Target, UPF0122 protein BN85306380 from Mycoplasmatota: MDTLEKNQRLNALYSIYQDLLTEKQRLYFNAYYLDDYSLQEVATLFQVSRNAVFDQLKKTEEHLVKFEDVLKLNEQKEKRKAYLTSYFETKDTDYLIKLKEMDEI

Starting nanobody, numbered sequentially along its chain: QVQLQESGGGLVQPGGSLRLSCAASGSISSISIMGWYRQPPGKQREWVATISSGGSILYADSVKGRFAISRDNAKNTVYLQMNDLKPEDTAVYYCNAMSGGAKSWGQGTQVTVSS

Modelled complex:
């Protein structure tokens, strides 16, 4: 997985699952991935070692992947987007039926 | 929109148990997940447990093995069984639901575990 694709995926998962993370995990993720601080700059900002920042970011990535493996909310979001796009391209109401079926509880 | 009403909080001694309930009403057909969060005194709200419409469950590490989330689809109600309660479990507990990408929150119910 190239770095751009990995970052795009992590940001998508973060937008869905950030409330399941600790405050510390969100602060580090925001600084590194959203605000573009380097590992060393994040370390300076939070008065920890560079290795502590790296370890916390890796743990946070693992949590986001685990949440998606179990809950599949990003996968469902992408499927809804695809059905909606297909409806606007084709005007085939079967895509609207598929969207309705996804939201069944 | 989805409306959520929590109940079941109270005062309990360490080692005790409580069962929280969260009843959902309104536009409930599109709810994808429901869950519990808590806000300890002087701290930010933190995640506790989540249950999906398909029955998948996740727990925060701090409660795993002591808390159990479940749901009753006929009543549109989610429960949190809290066992072996500790003083650090003291918090306002909030139910939430995600529907169409939007989150709804209840008013919260106080759980106090006195040491």
């Amino acid at each position: 997985m190239d770095t751009l694709e990995k970052n795009q995926r992590l940001n998508a998962l973060y937008s869905i699952y950030q409330d399941l993370l600790t405050e510390k995990q969100r602060l580090y993720f925001n600084a590194y991935y959203l605000d573009d601080y380097s590992l060393q700059e994040v370390a300076t900002l939070f008065q920890v070692s560079r290795n502590a920042v790296f370890d916390q970011l890796k743990k946070t990535e693992e949590h986001l992947v685990k949440f998606e493996d179990v809950l599949k909310l990003n996968e469902q979001k992408e499927k809804r987007k695809a059905y909606l796009t297909s409806y606007f391209e084709t005007k085939d109401t079967d895509y609207l039926i598929k969207l309705k079926e996804m939201d069944e509880i | 929109q989805v409306q959520l009403q929590e109940s079941g909080g109270g005062l309990v001694q360490p080692g005790g148990s409580l069962r929280l309930s969260c009843a959902a009403s309104g536009s409930i057909s599109s709810i994808s997940i429901m869950g519990w969060y808590r806000q300890p005194p002087g701290k930010q709200r933190e995640w506790v447990a989540t249950i999906s419409s398909g029955g998948s469950i996740l727990y925060a590490d701090s409660v795993k093995g002591r808390f159990a989330i479940s749901r009753d689809n006929a009543k549109n109600t989610v429960y949190l069984q809290m066992n072996d309660l500790k003083p650090e479990d003291t918090a306002v507990y909030y139910c939430n639901a995600m529907s169409g990408g939007a989150k709804s929150w209840g008013q919260g119910t106080q759980v106090t575990v006195s040491s």

The site lay on the target's helices. Its hydrophobic residues Leu20, Phe67, Val70, Leu71 and Leu73 were covered by the binder's Ile33, Trp47, Thr50, Ser56 and Leu58. The acidic target residues Asp19, Glu23 and Asp103 met the binder's Tyr37 and Lys103, Gln44, and Ser30, respectively.

All structures and binding effects here were predicted by computation and are not experimental findings. Each mutant was built on, and compared with, the best design up to that point, called the template.

## Mutant 1

In terms of predicted binding, Ser32 to Asp in CDR1, with Ser56 to Glu and Leu58 to Arg in CDR2, made the binder inferior to the template. No reliable pose emerged. Ser32 had only grazed the target's Leu73, but Ser56 had hydrogen-bonded to the Val70 backbone, and Leu58 had rested on Phe67, Val70 and Leu71. Charges plausibly suited this nonpolar surface poorly, although the three substitutions were not separated.

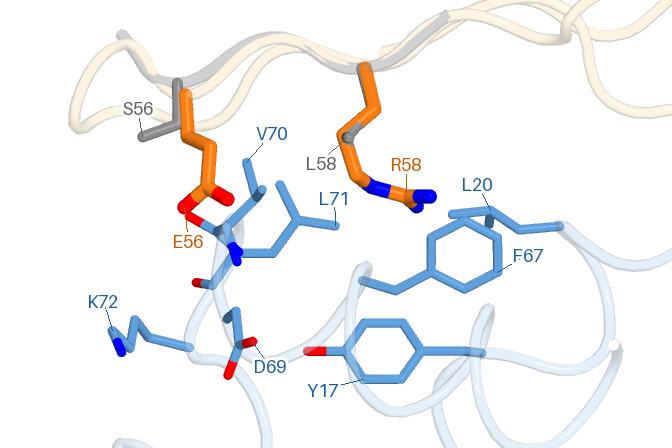
Leu58 to Arg and Ser56 to Glu, overlaid on the earlier pose near target Phe67, Val70 and Leu71, with old side chains gray, new ones orange and target residues blue. Only one of the repeated predictions is pictured each time, with dashes for its possible hydrogen bonds; the text counts only contacts that most of the models share.

## Mutant 2

For Ile33 to Leu in CDR1 and Ser53 to Arg in CDR2, the predicted binding outlook was positive. Leu33 kept isoleucine's contact with the target's Leu73 and also reached Leu71. Ser53 had merely brushed Ile105, whereas Arg53 lay against Ile105 and Asp103 and hydrogen-bonded to the Asp103 backbone. Either gain could have contributed, and the pair entered the template.

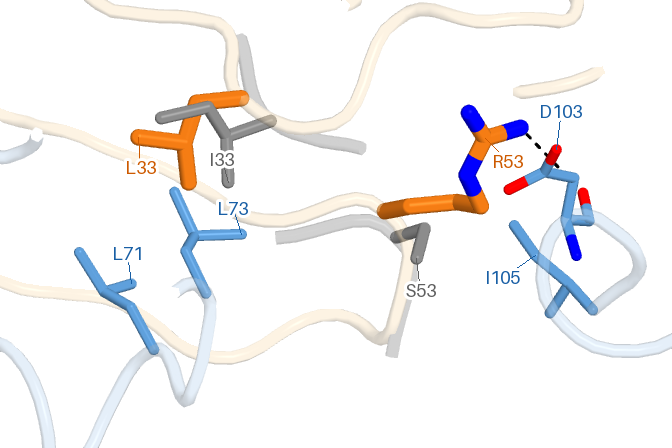
Ile33 to Leu and Ser53 to Arg, with target Leu71, Leu73, Asp103 and Ile105.

## Mutant 3

Engineered into the template, Leu33 to Gly and the CDR2 substitution Ile57 to Phe loosened modelled binding greatly, leaving no dependable pose. Glycine removed the side chain that had covered the target's Leu71 and Leu73, a likely cost. Ile57 had made only marginal contact with Val70, and the effect of enlarging it was not isolated.

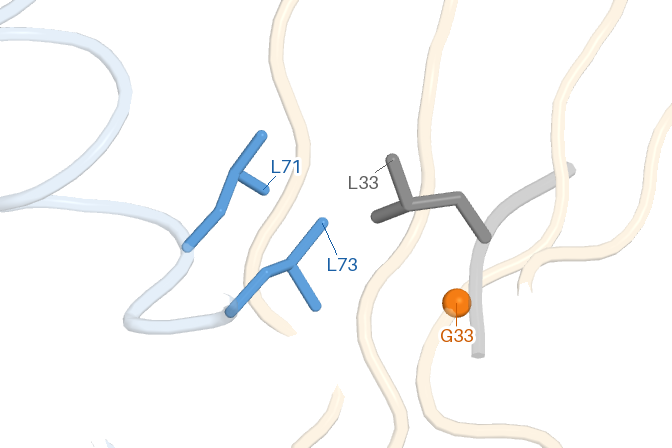
Leu33 to Gly, with target Leu71 and Leu73.

## Mutant 4

Under Met98 to Arg in CDR3, predicted affinity went up. Methionine had only skimmed the target's Ile16 and Leu73, while arginine hydrogen-bonded to the Ile16 backbone. Its long side chain and terminal donor groups probably suited a backbone carbonyl that methionine could not engage. A like-charge approach between binder Lys64 and target Lys66 also disappeared. Arg98 was carried forward.

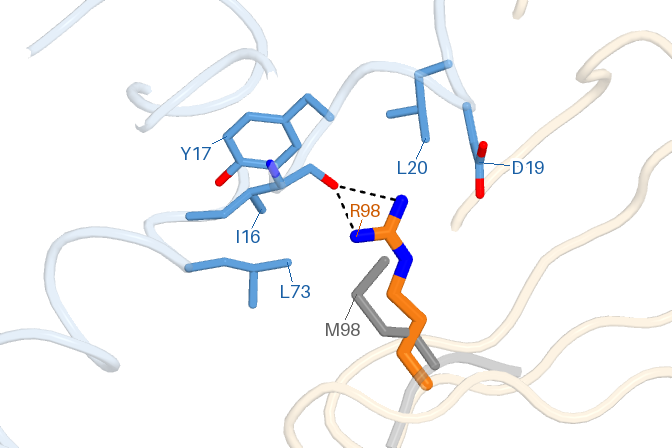
Met98 to Arg, with target Ile16, Asp19, Leu20 and Leu73.

## Mutant 5

The CDR2 substitutions Ser52 to Asn, Ser56 to Asn and Leu58 to Val made the binder superior to the template in predicted binding. Ser52 had scarcely reached the target's Leu71, but Asn52 sat against it and hydrogen-bonded to its backbone. Asn56 stayed on Val70 without serine's hydrogen bond, and Val58 retained Phe67, Val70 and Leu71. Elsewhere, binder Gln44 lost its packing against Glu23. Asn52 offered the most evident explanation, though it was not tested alone. All three were kept.

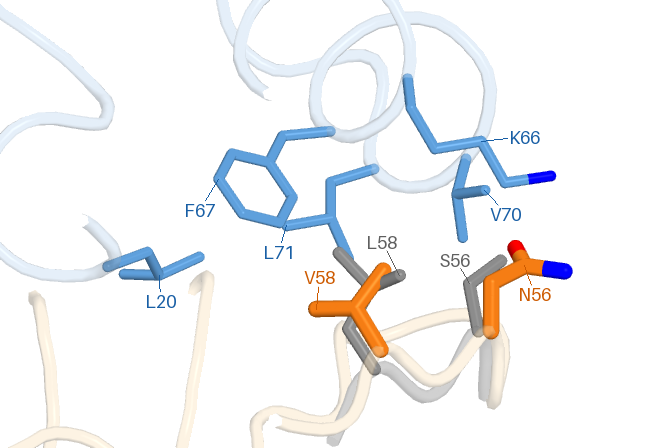
Leu58 to Val and Ser56 to Asn, with target Phe67, Val70 and Leu71.

## Mutant 6

With Ser32 to Met and Arg53 to Tyr, the computed binding outlook was negative. In this template, Arg53 formed a salt bridge with the target's Asp103, despite lying near the positive Arg80. Tyrosine preserved only the packing on Ile105. Met32 exchanged a faint contact with Leu73 for faint ones with Gln76, Arg80 and Ile105, and binder Asn52 lost its hydrogen bond to Leu71. The missing polar interactions probably explained the decline.

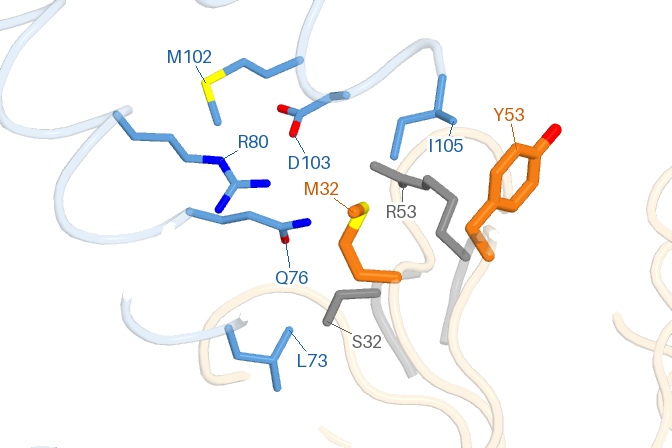
Arg53 to Tyr and Ser32 to Met, with target Gln76, Arg80, Asp103 and Ile105.

## Mutant 7

Introduced into CDR1, Ser29 to Ala roughly preserved predicted binding. Both residues made only glancing contact with the target's Asp103, so the hydroxyl apparently contributed little. The template was unchanged.

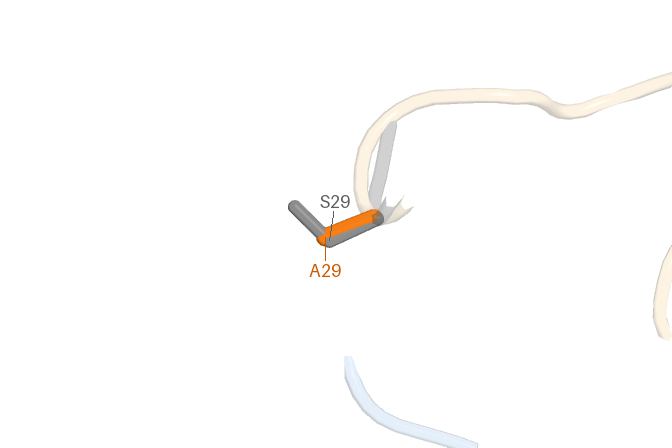
Ser29 to Ala, with no target residue near enough to be drawn.

## Mutant 8

Under Thr50 to Met, Asn56 to Trp and Val58 to Met, all in CDR2, expected affinity fell sharply, and the complex could not be modelled with confidence. Thr50 had lightly touched the target's Leu20 and Leu71, Asn56 had lain on Val70, and Val58 on Phe67, Val70 and Leu71. Every replacement was larger, suggesting that together they overcrowded this surface despite their hydrophobic character.

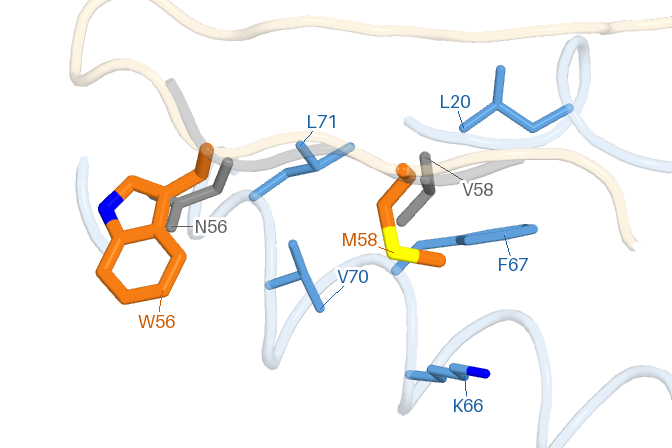
Val58 to Met and Asn56 to Trp, with target Leu20, Phe67, Val70 and Leu71.

## Mutant 9

Leu33 to Ile with Asn52 to Ala left the binder inferior to the template in modelled binding. Both weakened the hold on the target's Leu71: Ile33 contacted only Leu73, and Ala52 lost asparagine's backbone hydrogen bond and most of its packing. Binder Asn56 gained a hydrogen bond to the Val70 backbone, which apparently did not compensate.

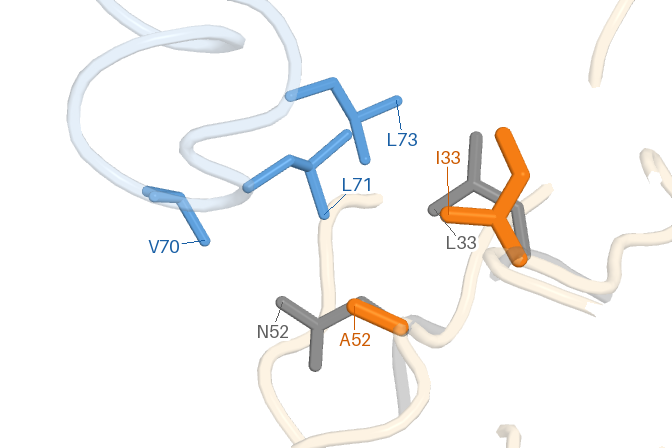
Leu33 to Ile and Asn52 to Ala, with target Val70, Leu71 and Leu73.

## Mutant 10

For Asn52 to Leu, Val58 to Leu and Arg98 to Tyr, the predicted outlook was strongly negative, with no credible pose. The substitutions removed the side chains that had hydrogen-bonded to the target backbone at Leu71 and Ile16. Leucine at position 58 had been accommodated in earlier templates, so positions 52 and 98 were the likelier causes.

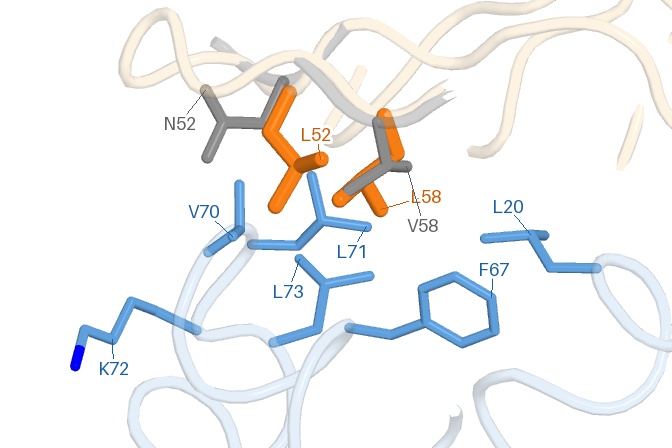
Val58 to Leu and Asn52 to Leu, overlaid on the earlier pose near target Phe67, Val70 and Leu71.

## Mutant 11

Built into the template, Leu33 to Val, Asn52 to Leu and Asn56 to Tyr loosened predicted binding. The nanobody adopted a different pose, in which these positions left the target's Val70, Leu71 and Leu73. Val33 instead met the target's Asp35, Leu52 its Tyr37 and Phe46, and Tyr56 its Glu23 and Leu27. Leucine could not supply asparagine's side-chain hydrogen bond, which may have helped to fix the original orientation.

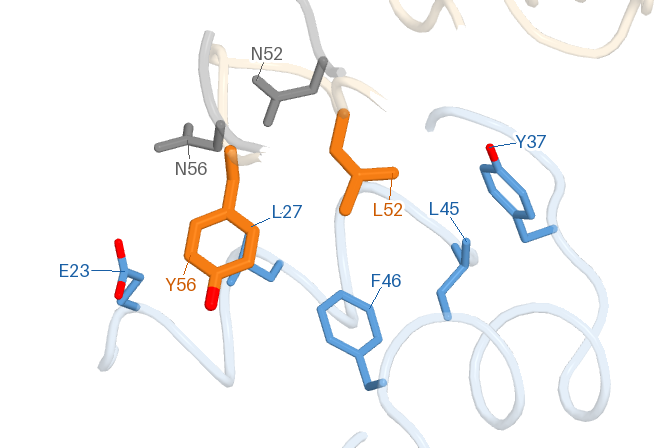
Asn52 to Leu and Asn56 to Tyr, with the old binder overlaid on the new pose near target Glu23, Leu27, Tyr37 and Phe46.

## Mutant 12

Under Leu33 to Val and Arg53 to Tyr, computed affinity went down. The shorter valine kept the target's Leu73 but lost Leu71, as isoleucine had. Tyr53 again lay on Ile105 without arginine's salt bridge to Asp103. Both losses recurred from earlier mutants, but their shares could not be distinguished.

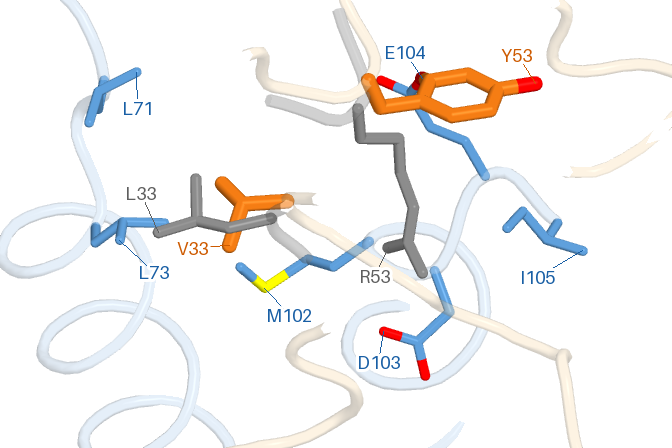
Arg53 to Tyr and Leu33 to Val, with target Leu71, Leu73, Asp103 and Ile105.

## Mutant 13

Thr50 to Asn alone made the binder far inferior to the template in predicted binding, and no trustworthy pose remained. Threonine's light contacts with the target's Leu20 and Leu71 did not explain so large an effect. Since the Met50 mutant had also lost its pose, this position may have required a compact, branched side chain.

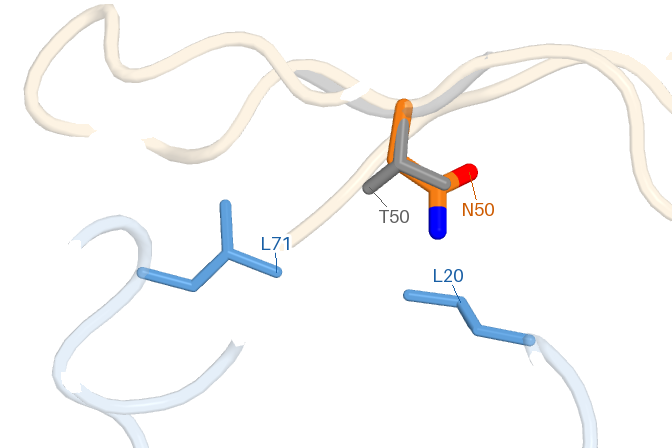
Thr50 to Asn, overlaid on the earlier pose near target Leu20 and Leu71.

## Mutant 14

The modelled binding outlook for Arg98 to Ile was negative. The hydrogen bond to the target's Ile16 backbone vanished, and isoleucine found no stable contact. Together with the methionine and tyrosine results, this suggested that position 98 needed arginine's reach and donor groups more than hydrophobic bulk.

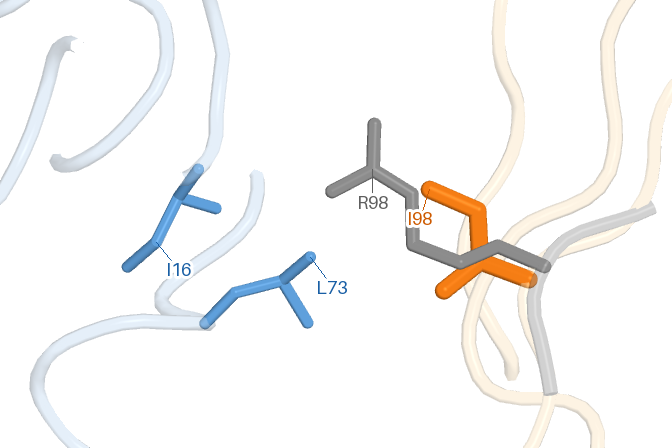
Arg98 to Ile, with target Ile16 and Leu73.

## Mutant 15

Placed in CDR3, Lys103 to Arg left predicted binding about the same. Either side chain formed a salt bridge with the target's Asp19, so the charge seemed to matter more than the group carrying it. The template retained lysine.

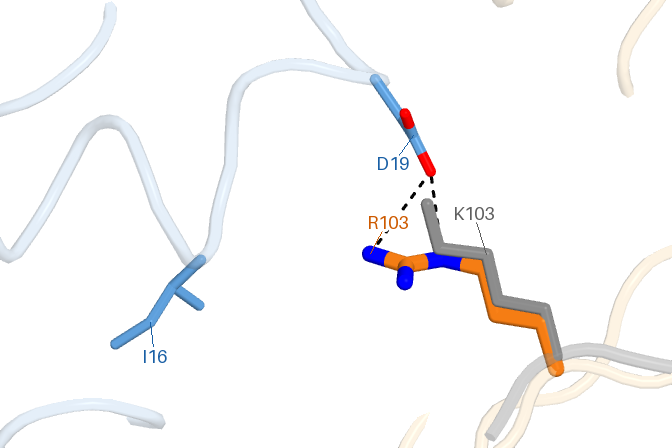
Lys103 to Arg, with target Ile16 and Asp19.

## Mutant 16

Under Ser32 to Leu and Met34 to Leu in CDR1, with Gly100 to Arg and Ala102 to Gly in CDR3, predicted affinity rose. Gly100 had made no lasting contact, whereas Arg100 formed a salt bridge with the target's Asp103 and lay against Arg80, despite their like charges. Leu32 grazed Arg80 where serine had grazed Leu73, and positions 34 and 102 had no persistent contact before or after. The salt bridge was a plausible, unisolated source of the gain. All four entered the template.

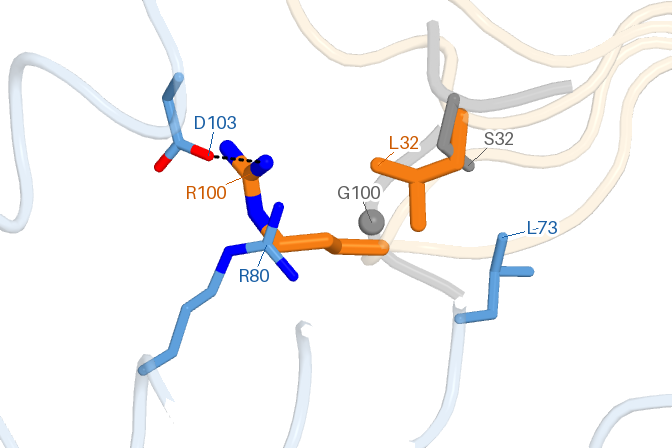
Gly100 to Arg and Ser32 to Leu, with target Leu73, Arg80 and Asp103.

## Mutant 17

Ser29 to Gly left the binder on par with the template in computed binding. Like serine and alanine, glycine hardly touched the target's Asp103. Binder Arg53 gained a hydrogen bond to the Met102 backbone without evident benefit, and the substitution was not retained.

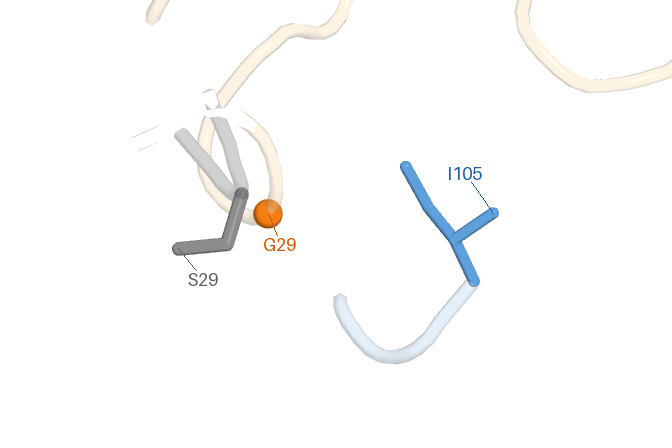
Ser29 to Gly, with target Ile105.

## Final design and target preferences

The best design was mutant 16, which incorporated the substitutions of mutants 2, 4 and 5: QVQLQESGGGLVQPGGSLRLSCAASGSISSILLLGWYRQPPGKQREWVATINRGGNIVYADSVKGRFAISRDNAKNTVYLQMNDLKPEDTAVYYCNARSRGGKSWGQGTQVTVSS

Its interface was modelled with confidence, and its predicted binding far exceeded that of the starting nanobody.

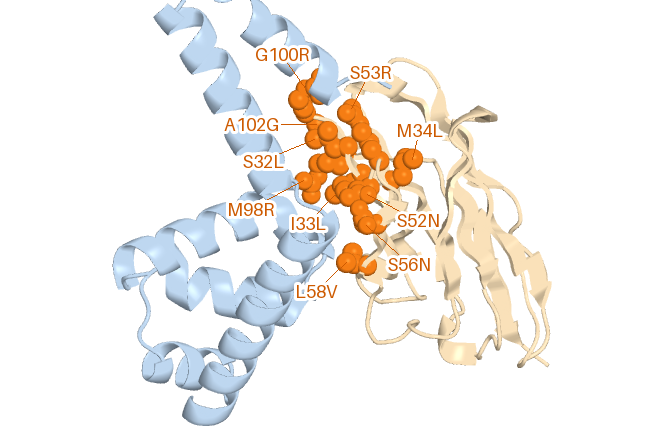
The final complex, with the target pale blue, the binder pale orange and side chains that differ from the start as orange spheres.

The predictions favored closely fitted coverage of the target's hydrophobic patch. Binder Leu33 spanned Leu71 and Leu73, Val58 covered Phe67, Val70 and Leu71, Thr50 met Leu71, and Asn56 rested on Val70. Framework Trp47, never varied, lay on Leu20 and Phe67. Long-range shape alone seemed insufficient, since hydrogen-bond donors reaching the target backbone were also favored: Asn52 at Leu71 and Arg98 at Ile16.

At the acidic margins, the models favored positive residues, with lysine or arginine at binder position 103 for Asp19, and Arg100 for the target's Asp103. Mutants with Tyr53 fared worse than their Arg53 template, although Arg53 no longer bridged to Asp103 in the final model and remained near Arg80. The unvaried framework residues Tyr37 and Gln44 contacted Asp19 and Glu23, while position 29 tolerated each small residue tried.

The clearest substitutions to avoid, according to the predictions, were Thr50 to Asn and Arg98 to Ile. Evidence from combined substitutions also argued against shortening Leu33, replacing Asn52 with a nonpolar residue, or introducing charge or substantial bulk at positions 56 and 58.